# Reshaping a minibinder against an extensin-like domain

The target is an extensin-like C-terminal domain-containing protein from Sphingomonadales. Its site is a patch of β-strands bordered by loops, mixing small side chains with aromatic and charged ones. All structures and binding outcomes here come from computation, not experiment.

Target sequence: MPWTPLALAAPIGPFTTRKIDALADDTPFCHALLEEAAISYSPLPPVTAGPQCGYDNGVTLTRDQPQAIAYSPAAKTSCPMAVSLVLWENQIVKAAAARHLGSTVASISTYGSYSCRRIGGGQTGNYSEHATANAIDIAAFRLADGRTVSVAGHWNADDERSRFLREVRDGACTLFATTLSPDYNEAHADHLHFDQASRGGSQFCQ

Starting binder, 68 residues: MKKDPKYSLENFLKYRWPFRLYLKEKYPDFFEEHSSEFLNDDYIDESFFEDDNPGFQLFKKFKKEEGL

The predicted pose of the binder on its target:
């Protein structure tokens, strides 16, 4: 039974993605999860930009805690995305950095979240999950020891940096509906794409 | 008029990371408020490369200042 409520301190399990998927319809509970985990955040004003773009469940992670990984720019995402990022940071990224890099992650560089765009760009086709702030593109990790590990530079380095990047991608597959990497296509050569497309907890990962 | 090869989607993606660093350093308010509109997509649509697009104006300025 997937009837135990989601808890951010609990280990990632087989029902975690389904519990996160349900947060799209329960913003007050999504906020409560962040508050119980002592995550600093602020709700964002609603955005309406036509029938395919905007959001009313946006948050920004304010990152003023001593152990918080800072996002650059600040992470402004749907609340379910923010919950997933917290789980990914705490249960995947920190362990992967210790195991492969021997350092902690101080910040994560992104190409942002909200963009009112269609998949593939242009004038036709379906809108992307970025159009509802329900996606984020991860570009690089700044380590406490001063190193930067970037998707563009290190995905294929065949060393500890590539092993770190692939482990954090694989871990994201347990938390996000869609995880895309340089293994998927050339358009993703410089980032990892995570989204929470509503598919009942089913995951697509490449 | 054909687009300058210096300002194609392929060229933008080649320089997206250093352009992001330039924006963060030189135009921090633009970076915080607008970076997702101009950096955050698997593809930049063709309207980005129009002369009245403020992100594209900054991209051109970046390339000029860096000699690219």
């Amino acid at each position: 039974m997937p009837w135990t409520p989601l808890a951010l301190a609990a280990p990632i399990g087989p029902f975690t993605t389904r519990k996160i998927d349900a947060l799209a319809d329960d913003t007050p509970f999504c906020h409560a999860l962040l508050e119980e985990a002592a995550i600093s955040y602020s709700p964002l004003p609603p955005v309406t930009a036509g029938p395919q773009c905007g959001y009313d469940n946006g948050v920004t992670l304010t990152r003023d805690q001593p152990q918080a990984i800072a996002y650059s720019p600040a992470a402004k995402t749907s609340c379910p995305m923010a919950v997933s990022l917290v789980l990914w940071e705490n249960q995947i990224v920190k362990a992967a950095a210790a195991r492969h890099l021997g350092s902690t992650v101080a910040s994560i560089s992104t190409y942002g979240s909200y963009s009112c765009r269609r998949i593939g760009g242009g004038q036709t086709g379906n809108y992307s999950e970025h159009a509802t702030a329900n996606a984020i593109d991860i570009a690089a990790f700044r380590l406490a020891d001063g190193r930067t590990v970037s998707v563009a530079g290190h995905w294929n380095a065949d060393d500890e940096r590539s092993r770190f990047l692939r482990e954090v991608r694989d871990g994201a597959c347990t938390l996000f509906a869609t995880t895309l990497s340089p293994d998927y296509n050339e358009a993703h050569a410089d980032h990892l794409h995570f989204d929470q497309a509503s598919r009942g907890g089913s995951q697509f990962c490449q | 008029m054909k687009k300058d090869p210096k300002y194609s989607l392929e060229n933008f993606l080649k320089y997206r990371w250093p352009f992001r660093l330039y924006l963060k350093e030189k135009y921090p308010d633009f970076f915080e408020e607008h970076s997702s509109e101009f950096l955050n997509d698997d593809y930049i649509d063709e309207s980005f490369f129009e002369d009245d697009n403020p992100g594209f104006q900054l991209f051109k300025k970046f390339k000029k200042e860096e000699g690219l």

The binder meets the site with two helices and the loop that follows them. Binder residues discussed here are numbered below 70, and target residues above it. Each round is compared with the reference, the best design so far.

## Round 1: K24→R and E33→H

The binder's K24, in helix 1, hydrogen-bonds to target S72, while E33, in helix 2, grazes target K76. For this binder, the two changes are predicted to hinder binding. The variant has no reliable pose to explain why, and the starting design remains the reference.

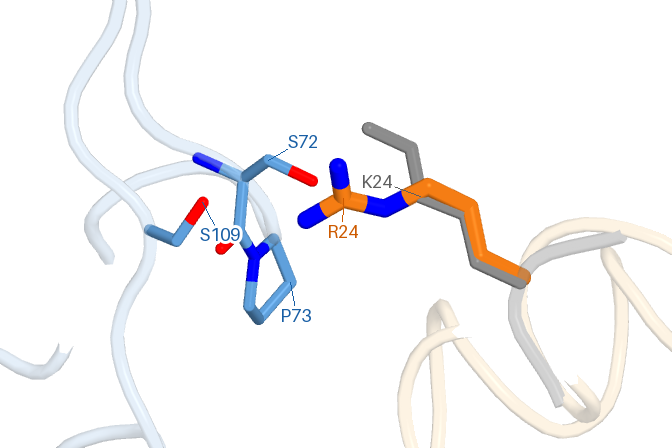
K24→R on the earlier pose near S72, P73 and S109, with the old side chain gray, the new one orange and target residues blue. In every panel, a dashed line is a polar contact in that particular model; the text follows the consensus of the predictions, so the two can differ.

## Round 2: R20→H and K24→E

R20, in helix 1, lies against target S109 and Y111 and hydrogen-bonds to S72 and the T110 backbone. K24 also bonds to S72. With both changes in place, the binder is predicted to outbind the reference by a wide margin.

H20 keeps the packing and the T110 bond. E24 retains the S72 bond and adds a salt bridge to target R142, while binder W17 extends its packing to S150 and A152. Replacing two positive side chains near an arginine plausibly turns repulsion into attraction, though neither change is tested alone. This becomes the reference.

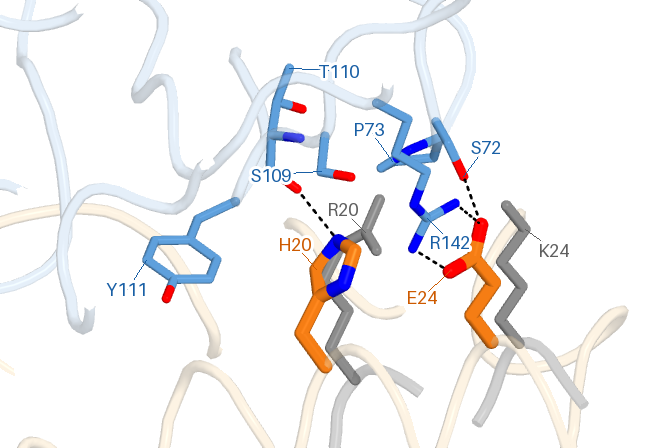
R20→H and K24→E with target S72, S109, T110, Y111 and R142.

## Round 3: R16→A and Y43→F

R16, in helix 1, rests on target Y111 and forms a salt bridge with D190. In the starting pose, loop residue Y43 touches target G120 and bonds to R117 through its backbone. After these changes, the modelled binder holds on far more loosely than the reference. No dependable pose emerges. Losing arginine's reach and charge is a likelier cause than losing tyrosine's hydroxyl, and both changes are dropped.

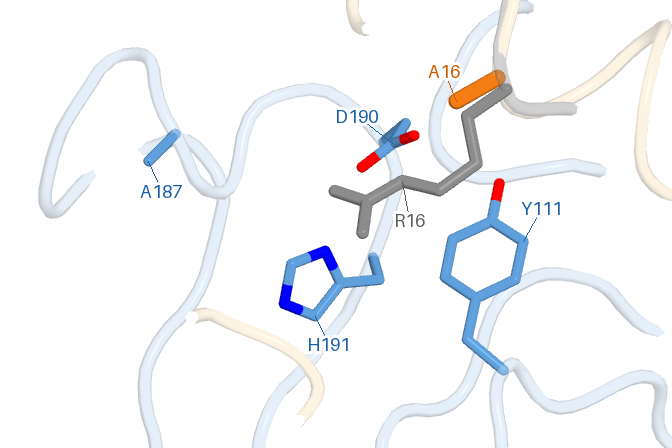
R16→A on the earlier pose, beside target Y111, A187, D190 and H191.

## Round 4: S36→N and I44→Q

S36, in helix 2, sits against target G112, and I44, in the loop, brushes R117. The variant is a worse predicted binder than the reference. N36 adds a bond to the S113 backbone and Q44 makes no lasting contact, while binder D42 comes close to the like-charged target D137. That repulsion may offset the new bond. The reference stands.

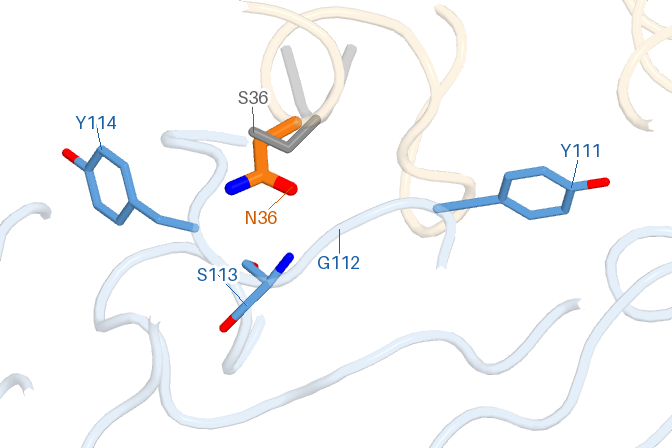
S36→N beside target Y111, G112, S113 and Y114.

## Round 5: H20→Y and E50→I

H20 packs against target S109 and Y111 and bonds to the T110 backbone; loop residue E50 has no stable contact. The pair is predicted to be roughly binding-neutral. Y20 preserves the packing and bonds to S72 and S109 instead, while I50 stays clear of the target. Either polar ring seems to fit position 20, but neither change is kept.

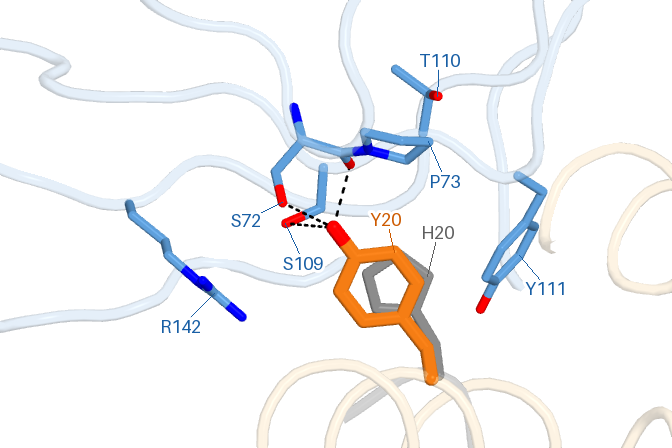
H20→Y among target S72, S109, T110 and Y111.

## Round 6: R16→V and E32→D

R16 links target Y111 and D190. E32, in helix 2, leans on target P73 and bonds to the A74 backbone. With valine and aspartate in place, the binder is expected to fall far short of the reference, and its pose is uncertain. Valine, like alanine, cannot form the salt bridge, and the shorter aspartate may add to the loss. Both are discarded.

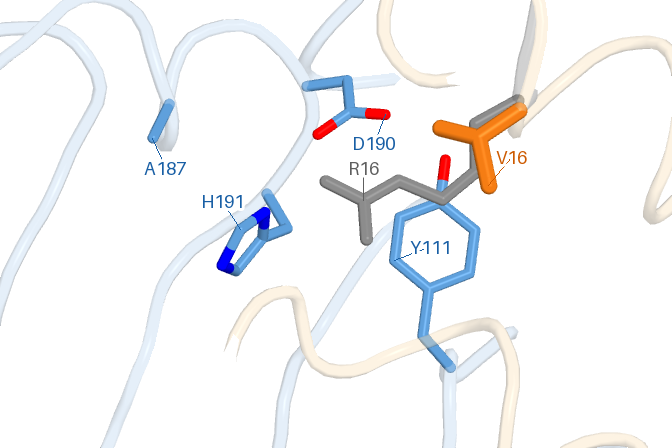
R16→V on the earlier pose, near target Y111 and D190.

## Round 7: E32→K and I44→V

E32 engages target P73 and A74, whereas I44 only skims R117. After the changes, the computed hold is looser than the reference's. K32 loses the A74 bond and scarcely reaches P73, and V44 has no steady partner. Lysine cannot accept a hydrogen bond as glutamate can, which may outweigh new contacts made by binder N40 and D41. The reference is unchanged.

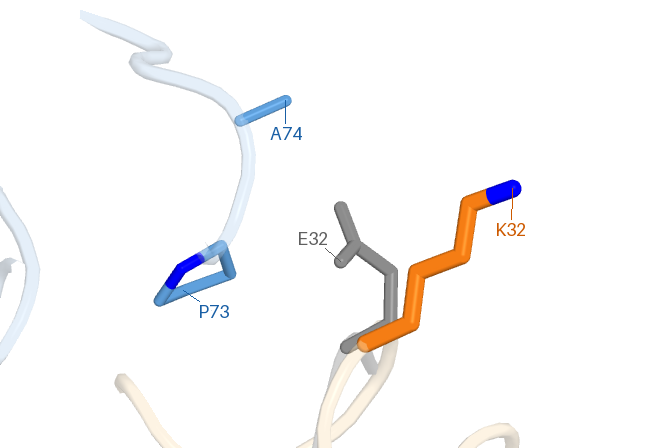
E32→K beside target P73 and A74.

## Round 8: W17→A and L39→A

W17, in helix 1, covers target S109, A139, A140, S150 and A152. L39, in the loop, rests on Y111. The double alanine variant is predicted to be a much worse binder, with no trustworthy pose. Stripping two large side chains probably removes much of the buried surface, although their shares cannot be separated. Both original residues stay.

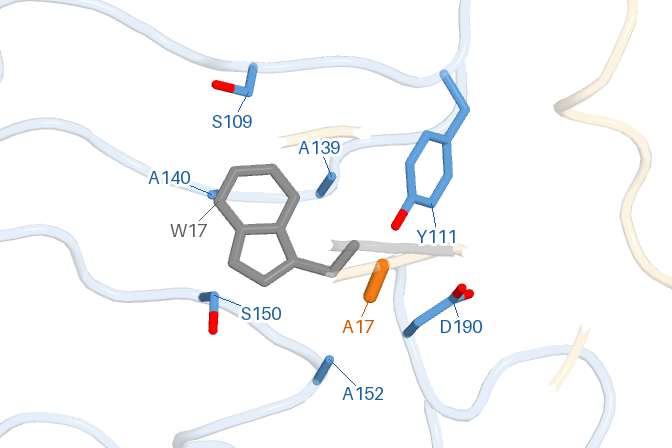
W17→A with target S109, Y111, A139, A140, S150 and A152.

## Round 9: S36→A and D45→F

S36 contacts target G112, and loop residue D45 lightly touches R117. These changes are predicted to hinder binding. A36 only grazes the target from Y111 to S115, while F45 settles on G121. Both a larger and a smaller residue at 36 have now accompanied a loss, so serine may fit best, though neither was tried alone. The variant is set aside.

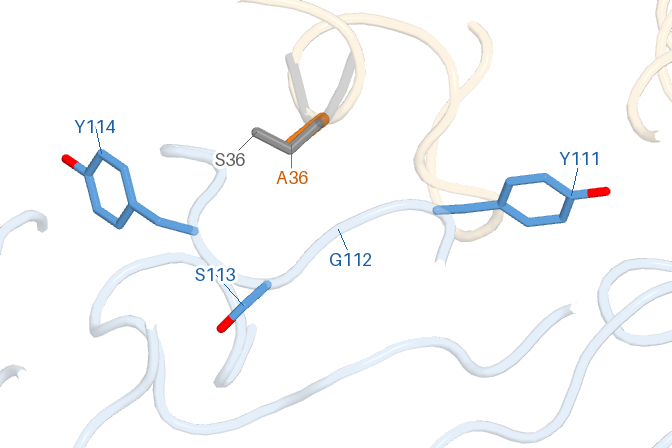
S36→A alongside target Y111, G112, S113 and Y114.

## Round 10: E32→Q and N40→D

E32 contacts target P73 and A74, and loop residue N40 hydrogen-bonds to S115. With both replaced, the binder appears in the model to underperform the reference. Q32 keeps glutamate's contacts. D40 gains a salt bridge to target R117 but lies near D137, and binder H20 loses its T110 bond. The acidic neighbor may cancel the bridge's benefit. Neither change is retained.

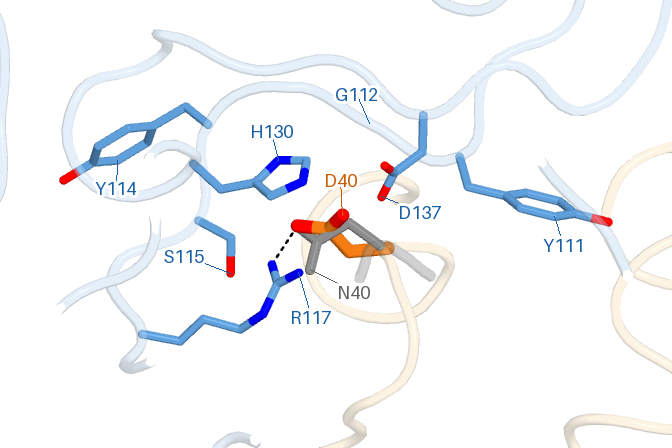
N40→D with target Y111, S115, R117 and D137.

## Round 11: N40→Y and I44→D

N40 bonds to target S115, and I44 lies at the edge of R117. After these changes, the predicted grip is looser than the reference's. Y40 and D44 merely brush Y111 and G120, respectively. Binder D45 gains a salt bridge to R117, but W17 loses S150 and A152, and H20 loses its T110 bond. Altering the loop may unseat helix 1, and the reference stands.

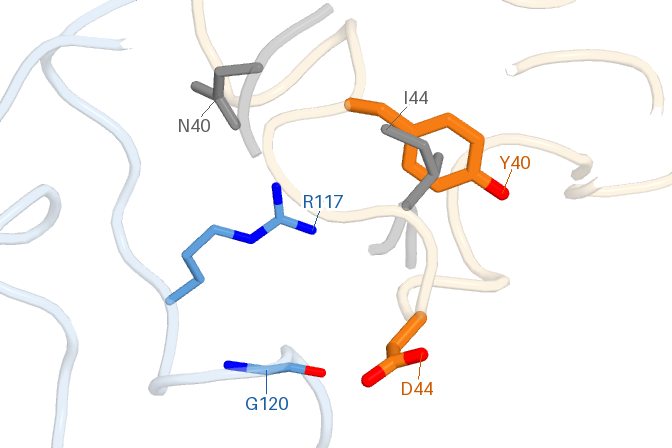
N40→Y and I44→D near target R117 and G120, with the old binder laid onto the new pose.

## Round 12: N40→M and D41→V

N40 bonds to target S115. Its neighbor D41 touches H130 and hydrogen-bonds to S128 and, through its backbone, D137. The variant is predicted to be about as good a binder as the reference. M40 spreads across Y111, G112, S113, S115 and H130, while V41 disengages. Flexible nonpolar packing may make up for the lost bonds, but the pair is not adopted.

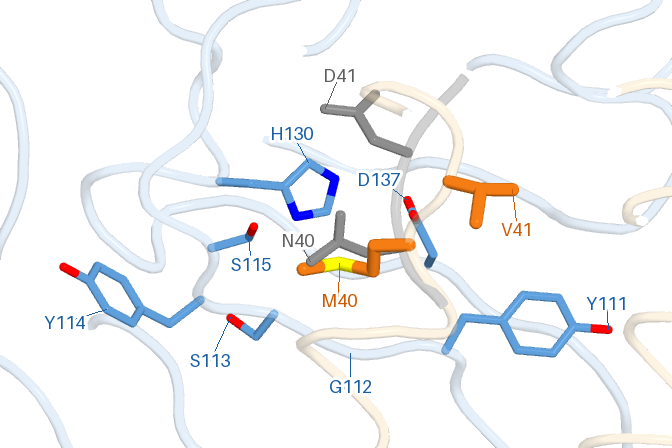
N40→M and D41→V among target Y111, S115, H130 and D137.

## Round 13: W17→L and E24→Q

W17 spans the target's small side chains around A140, and E24 pairs with S72 and R142. The changes are predicted to hinder binding severely. L17 packs against A140 alone, and Q24 keeps the S72 bond but loses the salt bridge. Leucine probably covers too little of this surface, and the missing charge may compound the loss. Both are rejected.

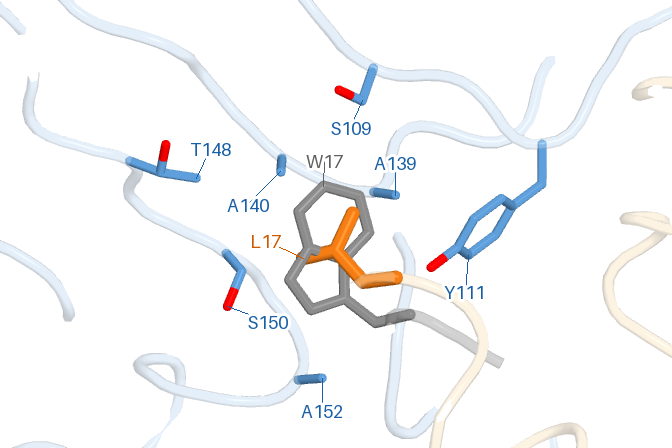
W17→L facing target S109, A139, A140, S150 and A152.

## Round 14: I44→L and E50→I

I44 makes glancing contact with target R117, and E50 has no regular partner. With both changes in place, the binder is expected to outbind the reference. Neither new side chain holds a contact, but binder D41 trades H130 and D137 for a salt bridge to R117. The effect may be indirect, through loop shape; the contacts do not settle it. This becomes the reference.

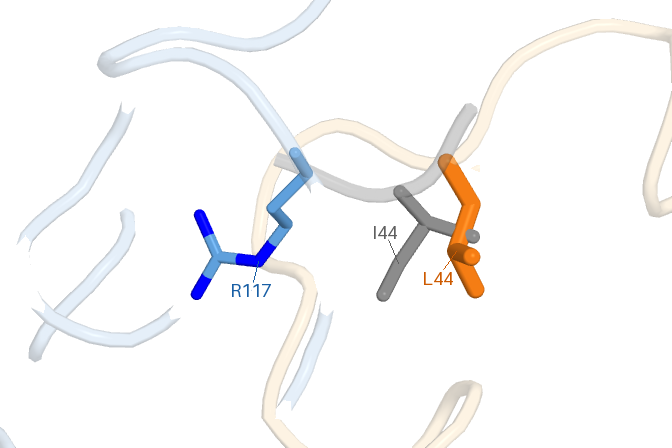
I44→L near target R117.

## Round 15: D41→M and D52→G

D41 now lies against target R117 in a salt bridge, while loop residue D52 makes no steady contact. After these changes, the modelled binder holds on more tightly than the reference. M41 hardly touches R117, but binder L13 gains packing on A187 and D42 bonds to H191. Removing two acids may let this acidic loop settle differently. Both changes are carried forward.

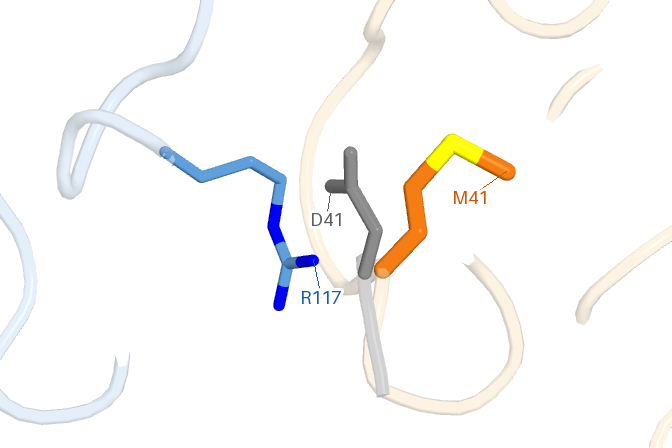
D41→M near target R117.

## Round 16: R16→D and N40→R

R16 contacts target Y111, A187 and D190. N40 now packs against Y111 and H130 and bonds to Y111, S115 and R117. The variant is a far worse predicted binder than the reference, and no convincing pose is found. The changes would likely set acid against target D190 and arginine against target R117. Neither is kept.

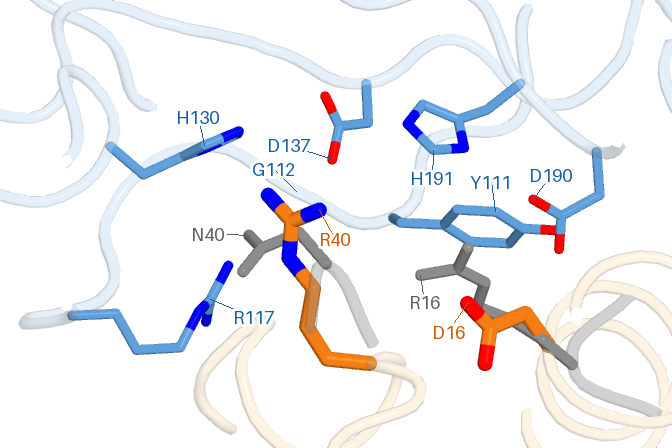
R16→D and N40→R on the earlier pose, with target Y111, R117, H130 and D190.

## The final design

The best design comes from round 15 and carries R20→H, K24→E, D41→M, I44→L, E50→I and D52→G. It is predicted to bind far better than the start, with a confidently modelled interface.

Final sequence: MKKDPKYSLENFLKYRWPFHLYLEEKYPDFFEEHSSEFLNMDYLDESFFIDGNPGFQLFKKFKKEEGL

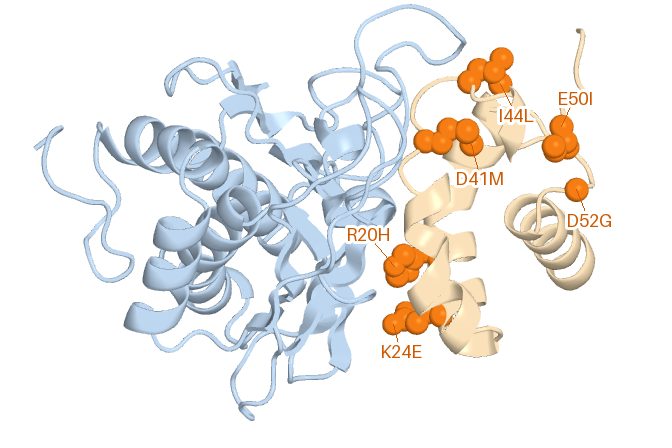
The final complex, with the target pale blue, the binder pale orange and changed side chains as orange spheres.

## What this target wants

The predictions favor an interface centered on helix 1, although every change was tested in a pair. Position 16 calls for arginine, reaching over target Y111 to D190. Position 17 calls for tryptophan, broad enough to cover the small residues around A140. A polar ring suits position 20, and glutamate at 24 complements target R142.

Around this core, the models favor binder E32 against target P73 and A74, serine at 36, and L39 on Y111. Position 40 suits a neutral side chain that lies along the target, such as asparagine or possibly methionine. Further along the loop, nonpolar residues at 41, 44 and 50 accompany predicted gains despite little direct contact.

The predictions argue against shrinking positions 16 and 17, neutralizing 24 along with them, or placing charge at 40, between target R117 and D137. They also caution against prizing a new hydrogen bond or salt bridge in isolation, since several variants gain one and still fare worse.